Substitutions in a nanobody against a bacterial orphan protein

The target is an orphan protein from bacteria.

Target sequence: MNRKVRGSNFMVTSNFWNNEFPDGEYSKSADEMQYINRILSTVAAQDIPAEKRGQVADYILFSLRHETIESAFKDKLEYLLVQLQEFQAK

Starting nanobody, numbered sequentially along the chain: DVQLQESGGGLVQAGGSLRLSCAASGSLLSFIHVGWWRQAPGKEREFVARIRDDGDIALADSVKGRFTISIDSAENTLALQMNRLKPEDTAVYYCFALGRGSYWGQGTQVTVSS

This is the structural model for those sequences.
Amino acid sequence: MNRKVRGSNFMVTSNFWNNEFPDGEYSKSADEMQYINRILSTVAAQDIPAEKRGQVADYILFSLRHETIESAFKDKLEYLLVQLQEFQAK
Amino acid sequence: DVQLQESGGGLVQAGGSLRLSCAASGSLLSFIHVGWWRQAPGKEREFVARIRDDGDIALADSVKGRFTISIDSAENTLALQMNRLKPEDTAVYYCFALGRGSYWGQGTQVTVSS
Repeated sequence: MNRKVRGSNFMVTSNFWNNEFPDGEYSKSADEMQYINRILSTVAAQDIPAEKRGQVADYILFSLRHETIESAFKDKLEYLLVQLQEFQAK
Repeated sequence: DVQLQESGGGLVQAGGSLRLSCAASGSLLSFIHVGWWRQAPGKEREFVARIRDDGDIALADSVKGRFTISIDSAENTLALQMNRLKPEDTAVYYCFALGRGSYWGQGTQVTVSS
């Protein structure tokens, strides 16, 4: 049972943004980061709620600098980070 | 704050070569990656090449085999060697660094005449 992935159709919901990027500072495990990175590799900057874009950008920057990331996701996360920084996300 | 300054643009005949340089106020190796983007009139800005802090290089398919990207760490400059230039390479070329923010140079014009 995968509480962070919906049934047979993978979708990103408001619950995901609030659960994974709550207000305040929260540490994430390597398994949780792998899950988040996989989801973030499928979204565009405009799909991210405006109030979460800053936290997501900070997370991607940290993930790219400090964690081993599967190569399949790395280029996509870098591209998303550029989009977020160009949209002046907060 | 990061400042990026491009140089080396100009007018060149098709088949010719140009070398672009970018000087940075902070260490280029401190960024996740540094690279080049370009924008032709009436088109969206497009990726050209980047080099990561671990040395990994990517180039756009349209420039593979013709362009080479490199960092001179002693001089703290990023270079783009452009060979076998085509009129389609005509654009403003931007030095780019990805880190805490997206940092862009002011751009340098490259014009390739047929």

Nothing here has been assayed; all structures and effects on binding are a model's predictions.

Design 1. Given G to L at position 99, in the nanobody's CDR3, the design is expected to fall short of the starting sequence in binding the target. Leucine adds bulk and restricts a backbone that glycine leaves flexible. Neither version has a reliably modelled position on the target, so contacts cannot explain the decline. The starting sequence remains the current lead.

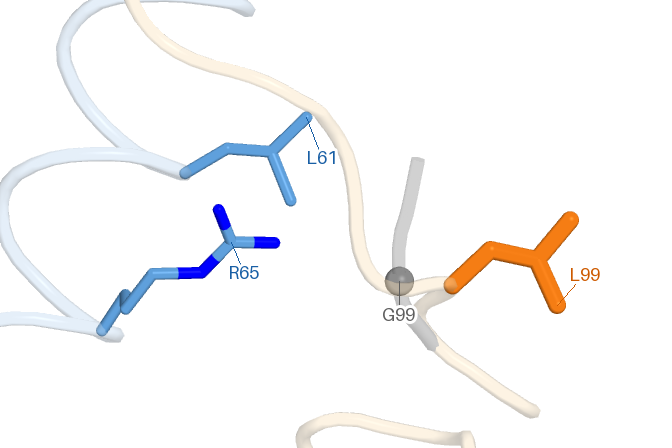
G to L at position 99, with the old side chain in gray, the new one in orange and target residues L61 and R65 in blue. In every panel, a dashed line is a polar contact in that particular model; the discussion ignores those that don't recur across predictions.

Design 2. The substitutions are R to K at position 52 in CDR2 and L to M at position 98 in CDR3, and the predicted verdict is destabilizing for binding. Both are conservative, one keeping a positive charge and the other a hydrophobic chain. The binding geometry is still uncertain, and neither can be blamed alone.

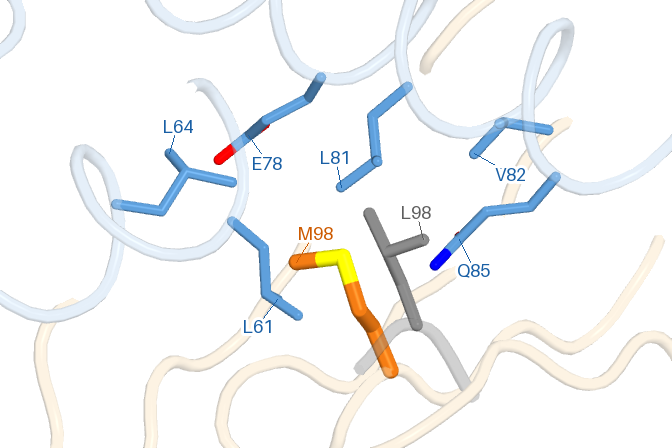
L to M at position 98, with target residues including E78, L81 and V82.

Design 3. Should I to V be made at position 32 in CDR1, recognition of the target is predicted to stay about the same. Valine is branched like isoleucine and one carbon smaller. There are no dependable contacts to compare, and the current lead keeps I32.

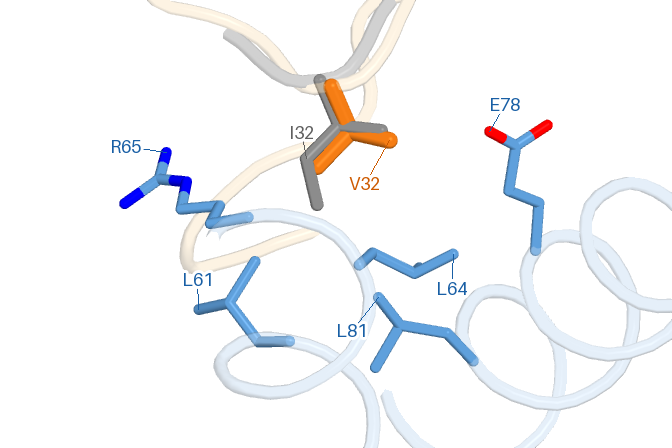
I to V at position 32, with target residues including L61, L64 and E78.

Design 4. Substituting S to G at position 30 in CDR1 and G to H at position 101 in CDR3 enhances predicted affinity. The nanobody now takes a defined position on a helical surface of the target. Its G30 only grazes target R65, and its H101 only grazes target Q85, so the gain may come from altered loop shape. Both substitutions are carried forward in the new current lead.

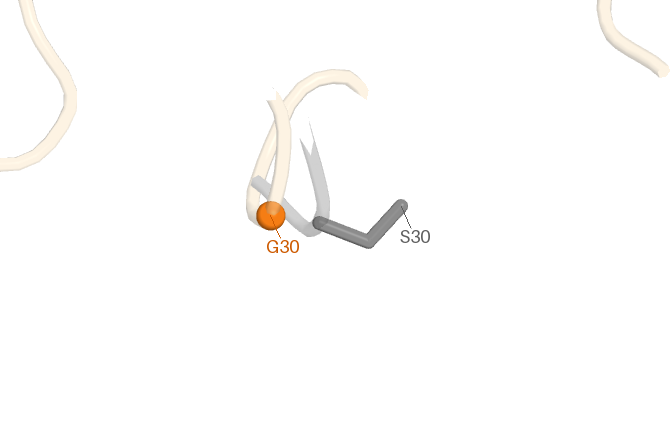
S to G at position 30, with no target residue near enough to be drawn.

Design 5. Given H to G at position 33 in CDR1 and R to Q at position 52, binding is expected to fall far short of the current lead's. In the lead, H33 hydrogen-bonds to target E78 and rests against it. R52 forms salt bridges with target D75 and E78 and lies against E78 and the like-charged K74. Glycine has no side chain and glutamine no charge, and the design loses its defined position, plausibly because this acidic patch is left with weaker partners.

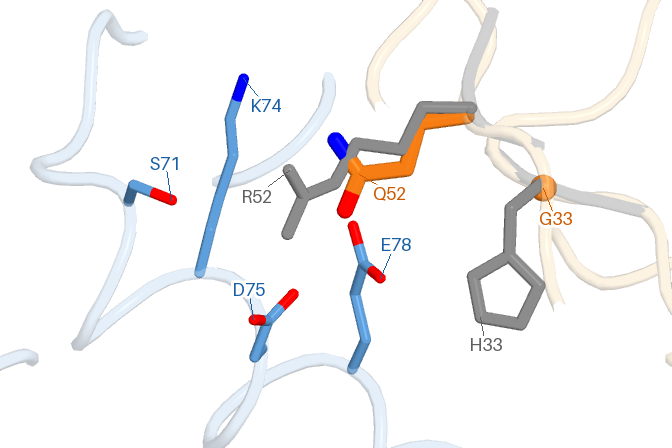
R to Q at position 52 and H to G at position 33, laid onto the earlier design's pose, with target K74, D75 and E78.

Design 6. For F to N at position 96, at the base of CDR3, the computed verdict is strongly destabilizing for binding. The F96 ring sits against target V82 in the current lead, whereas N96 yields no reliable complex. A small polar amide is probably a poor substitute for a ring covering a hydrophobic valine.

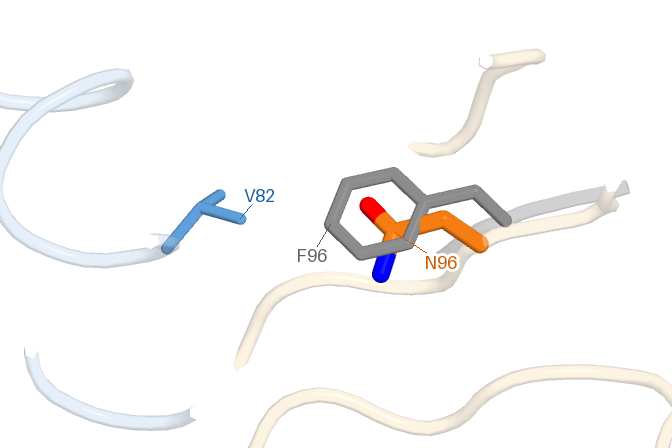
F to N at position 96, with target V82.

Design 7. Should R to I at position 52 be combined with S to G at position 102 in CDR3, recognition is predicted to deteriorate sharply. Isoleucine cannot reproduce the salt bridges from R52 to target D75 and E78. S102 hydrogen-bonds to target Q85 through both backbone and side chain, and glycine lacks the hydroxyl. Either loss could explain why the design cannot be placed with confidence.

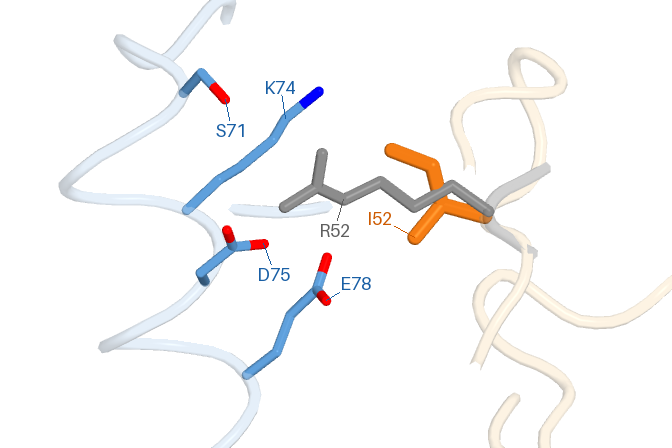
R to I at position 52, laid onto the earlier design's pose, with target K74, D75 and E78.

Design 8. Substituting R to K at position 52 and G to P at position 99 greatly reduces modelled affinity and leaves the binding geometry unresolved. Lysine keeps the charge facing target D75 and E78 but lacks arginine's broad, forked tip. The G99 backbone hydrogen-bonds to target Q85 in the current lead, while proline has no amide hydrogen and stiffens the loop. This pairing cannot tell us whether lysine alone would be tolerated.

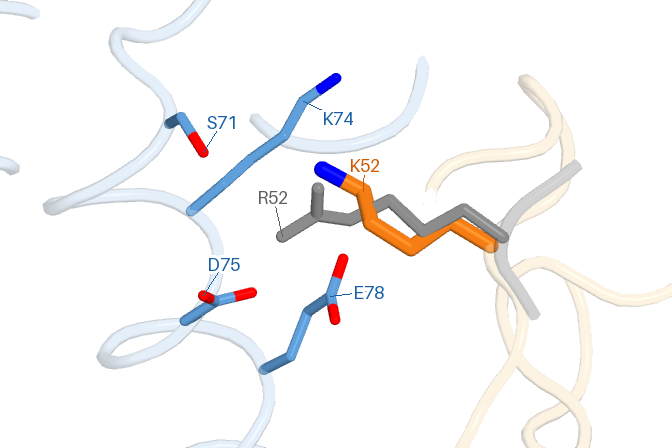
R to K at position 52, laid onto the earlier design's pose, with target K74, D75 and E78.

Design 9. Given S to N at position 102, the design is expected to surpass the current lead in binding by a wide margin. Serine bonds only to target Q85. Asparagine hydrogen-bonds to target Q85, E86 and the backbone of V82, and also nestles against V82. Its longer side chain, both donor and acceptor, seems to span this stretch of helix well enough to outweigh the loss of backbone bonds from nanobody positions 100 and 102 to Q85. This becomes the current lead.

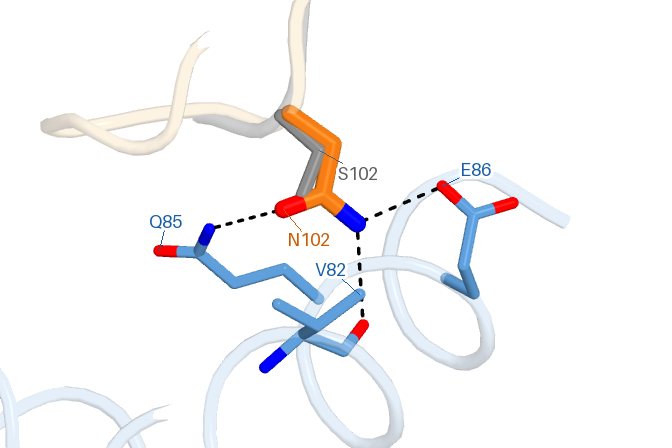
S to N at position 102, with target V82, Q85 and E86.

Design 10. The substitutions are F to W at position 31 in CDR1 and I to T at position 57 in CDR2, and the predicted verdict is stabilizing for binding. Neither position touches the target consistently, before or after, and nanobody R50 even loses its salt bridge with target E78. The contacts do not explain the gain. Both substitutions join the current lead.

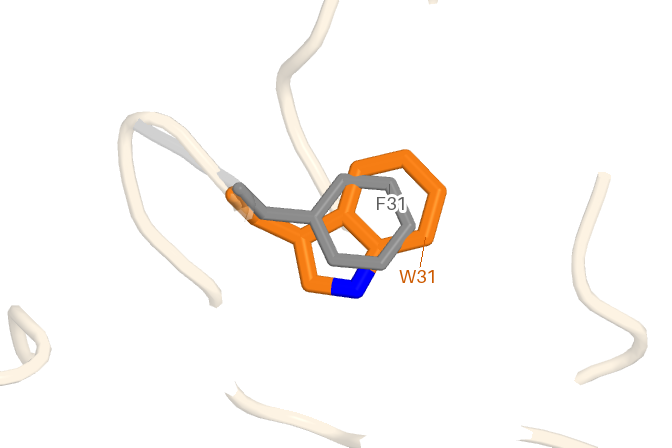
F to W at position 31, with no target residue near enough to be drawn.

Design 11. Should I to L at position 32 and A to N at position 58 in CDR2 be made, recognition is expected to continue essentially unaltered. L32 keeps isoleucine's hydrophobic contact with target L64 but gives up the one with E78. Position 58 only brushes target D75 with either side chain. Neither substitution is kept.

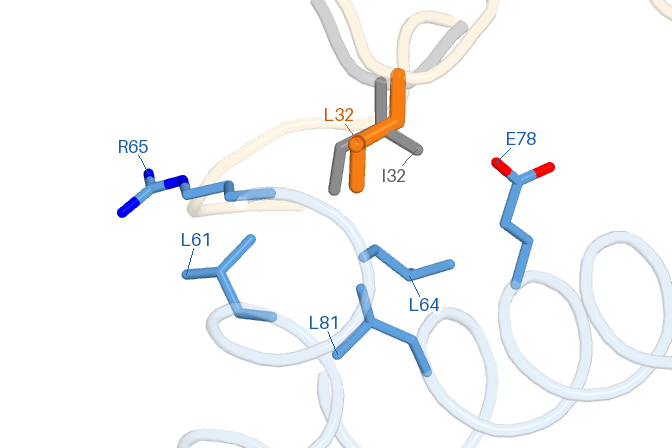
I to L at position 32, with target residues including L61, L64 and E78.

Design 12. Substituting G to E at position 30 and L to Y at position 98 sharply reduces predicted affinity. In the current lead, G30 has no lasting contact, while L98 fits against target E78, L81 and V82. The new design has no dependable placement. Tyrosine may be too large for the leucine's site, though glutamate could also disturb CDR1 through added charge or lost flexibility.

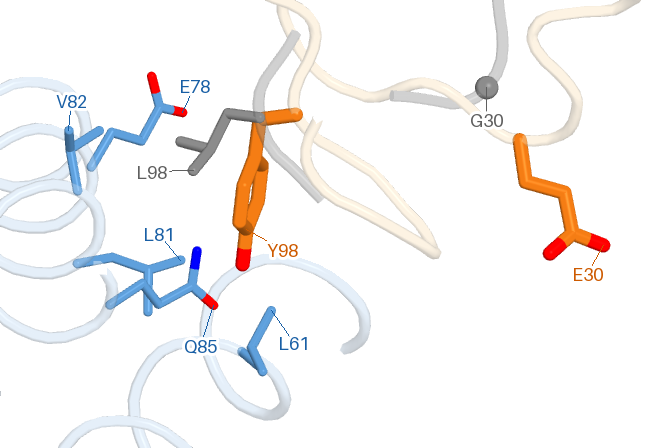
L to Y at position 98 and G to E at position 30, laid onto the earlier design's pose, with target E78, L81 and V82.

Design 13. Given H to G at position 101 and N to S at position 102, both returns to the starting residues, binding is expected to fall far below the current lead's. Position 101 skims target Q85 either way. Serine bonds to Q85 but forfeits asparagine's reach to target V82 and E86. Nanobody I32 and R100 gain contact with target L61, and R100 regains its backbone bond to Q85, but these additions evidently do not compensate.

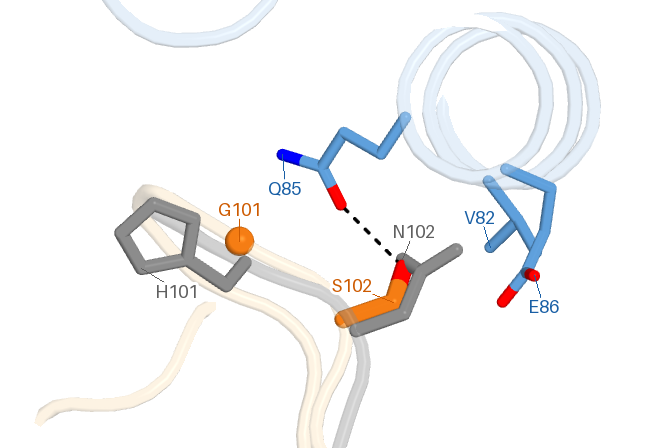
N to S at position 102 and H to G at position 101, with target V82, Q85 and E86.

Design 14. For L to H at position 98 with G to Y at position 99, the computed verdict is strongly destabilizing for binding, and no clear binding geometry emerges. Histidine puts a polar ring where leucine meets target E78, L81 and V82. G99 lightly touches target L61, L81 and Q85, so tyrosine may crowd that space. Either substitution, or both, could be responsible.

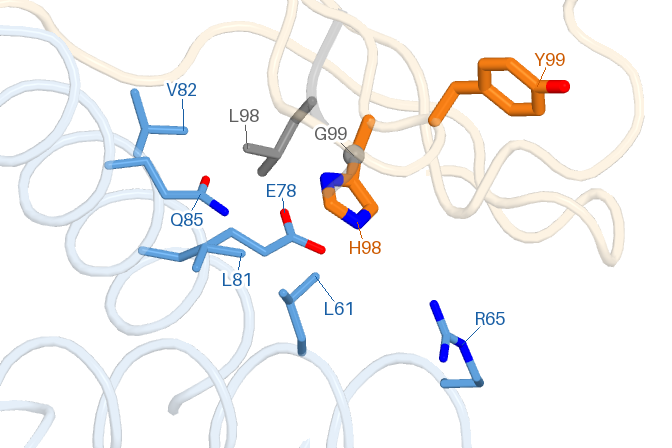
L to H at position 98 and G to Y at position 99, with target residues including L61, L81, V82 and Q85.

Design 15. Should R to H at position 50 in CDR2 and F to I at position 96 be made, recognition is predicted to deteriorate greatly. In the current lead, R50 forms a salt bridge with target D75 and F96 covers target V82. Histidine is shorter than arginine and mostly uncharged, while isoleucine stays hydrophobic but lacks the flat ring. Both contacts may suffer, although the modelled complex is too uncertain to show it.

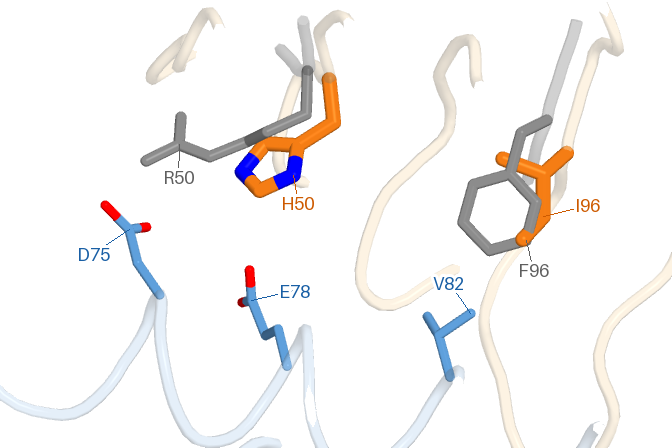
R to H at position 50 and F to I at position 96, with target D75, E78 and V82.

Design 16. Substituting I to L at position 32 and N to S at position 102 reduces predicted affinity. L32 keeps target L64 and loses E78, while S102 bonds only to target Q85, as the nanobody's R100 backbone again does. Since L32 is part of the neutral design 11, serine is the likelier cause. The decline is smaller than in design 13, hinting that H101 contributes despite its faint contact.

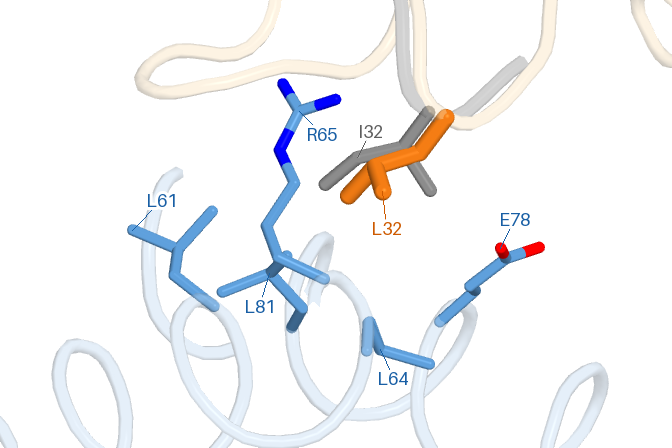
I to L at position 32, with target L61, L64, R65, E78 and L81.

Design 17. Given R to N at position 52, the design is expected to bind far less well than the current lead, and it has no settled position on the target. Short, neutral asparagine cannot replace the salt bridges to target D75 and E78. With position 52 changed alone, we can infer that arginine's contacts outweigh any repulsion from nearby target K74.

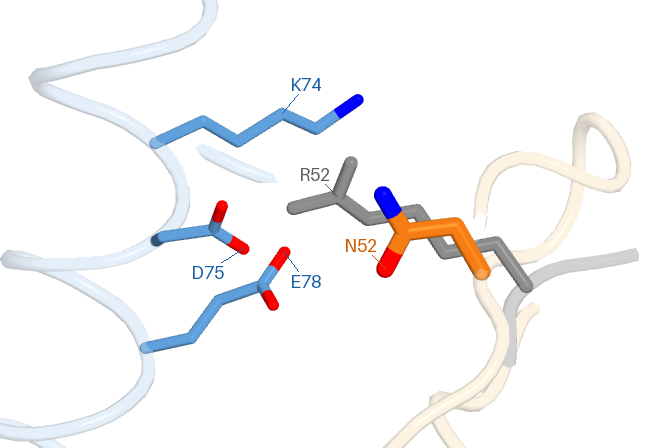
R to N at position 52, laid onto the earlier design's pose, with target K74, D75 and E78.

Design 18. The substitution is N to T at position 102, and the predicted verdict is strongly destabilizing for binding. No reliable complex is obtained. Threonine is polar but, like serine, offers only a short reach and a hydroxyl. Bridging target V82, Q85 and E86 appears to need the length and bonding pattern of asparagine's amide, which the current lead retains.

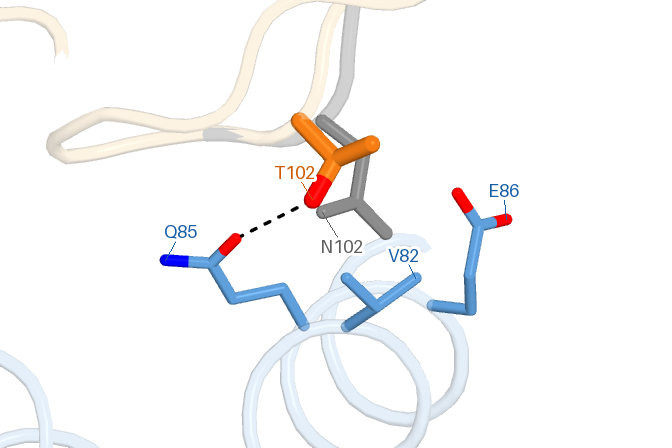
N to T at position 102, with target V82, Q85 and E86.

The best overall is design 10, predicted to bind far better than the start and with a confidently modelled interface. It carries S to G at position 30, F to W at position 31, I to T at position 57, G to H at position 101 and S to N at position 102.

Final sequence: DVQLQESGGGLVQAGGSLRLSCAASGSLLGWIHVGWWRQAPGKEREFVARIRDDGDTALADSVKGRFTISIDSAENTLALQMNRLKPEDTAVYYCFALGRHNYWGQGTQVTVSS

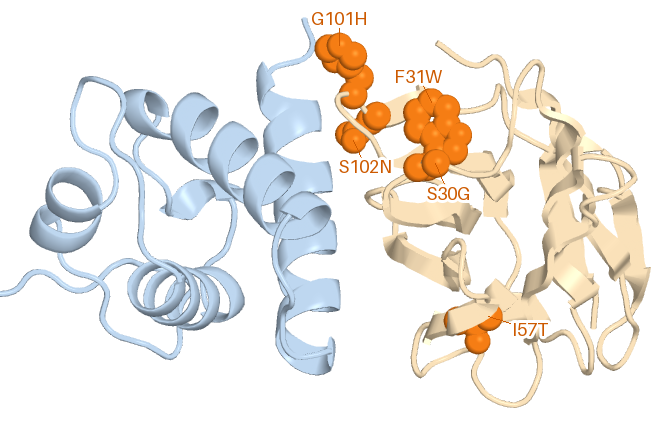
The final complex, with the target in pale blue, the nanobody in pale orange and side chains that differ from the start as orange spheres.

Against this target, the predictions favor positive charge and hydrogen bonding opposite the acidic D75 and E78. The nanobody supplies these through R52, R50 and H33, with the most direct evidence for R52. Beside that patch, they favor hydrophobic cover: aromatic F96 on target V82, aliphatic L98 on target L81 and V82, and I32 on target L64, where leucine also seems tolerated. At position 102 they favor asparagine, whose amide links target V82, Q85 and E86. The framework contributes too, with W37 against target Y79 and V82 and W104 bonded to target E86, though neither is varied here.

The pairs G30 with H101 and W31 with T57 are worth keeping, although their predicted benefit cannot be assigned to single residues or contacts. The predictions disfavor removing the charge at position 52, putting a small polar residue at 96 and using a short hydroxyl side chain at 102. Less certainly, since the evidence comes mostly from paired substitutions, they also advise against polar rings at 98 and bulky or rigid replacements for G99.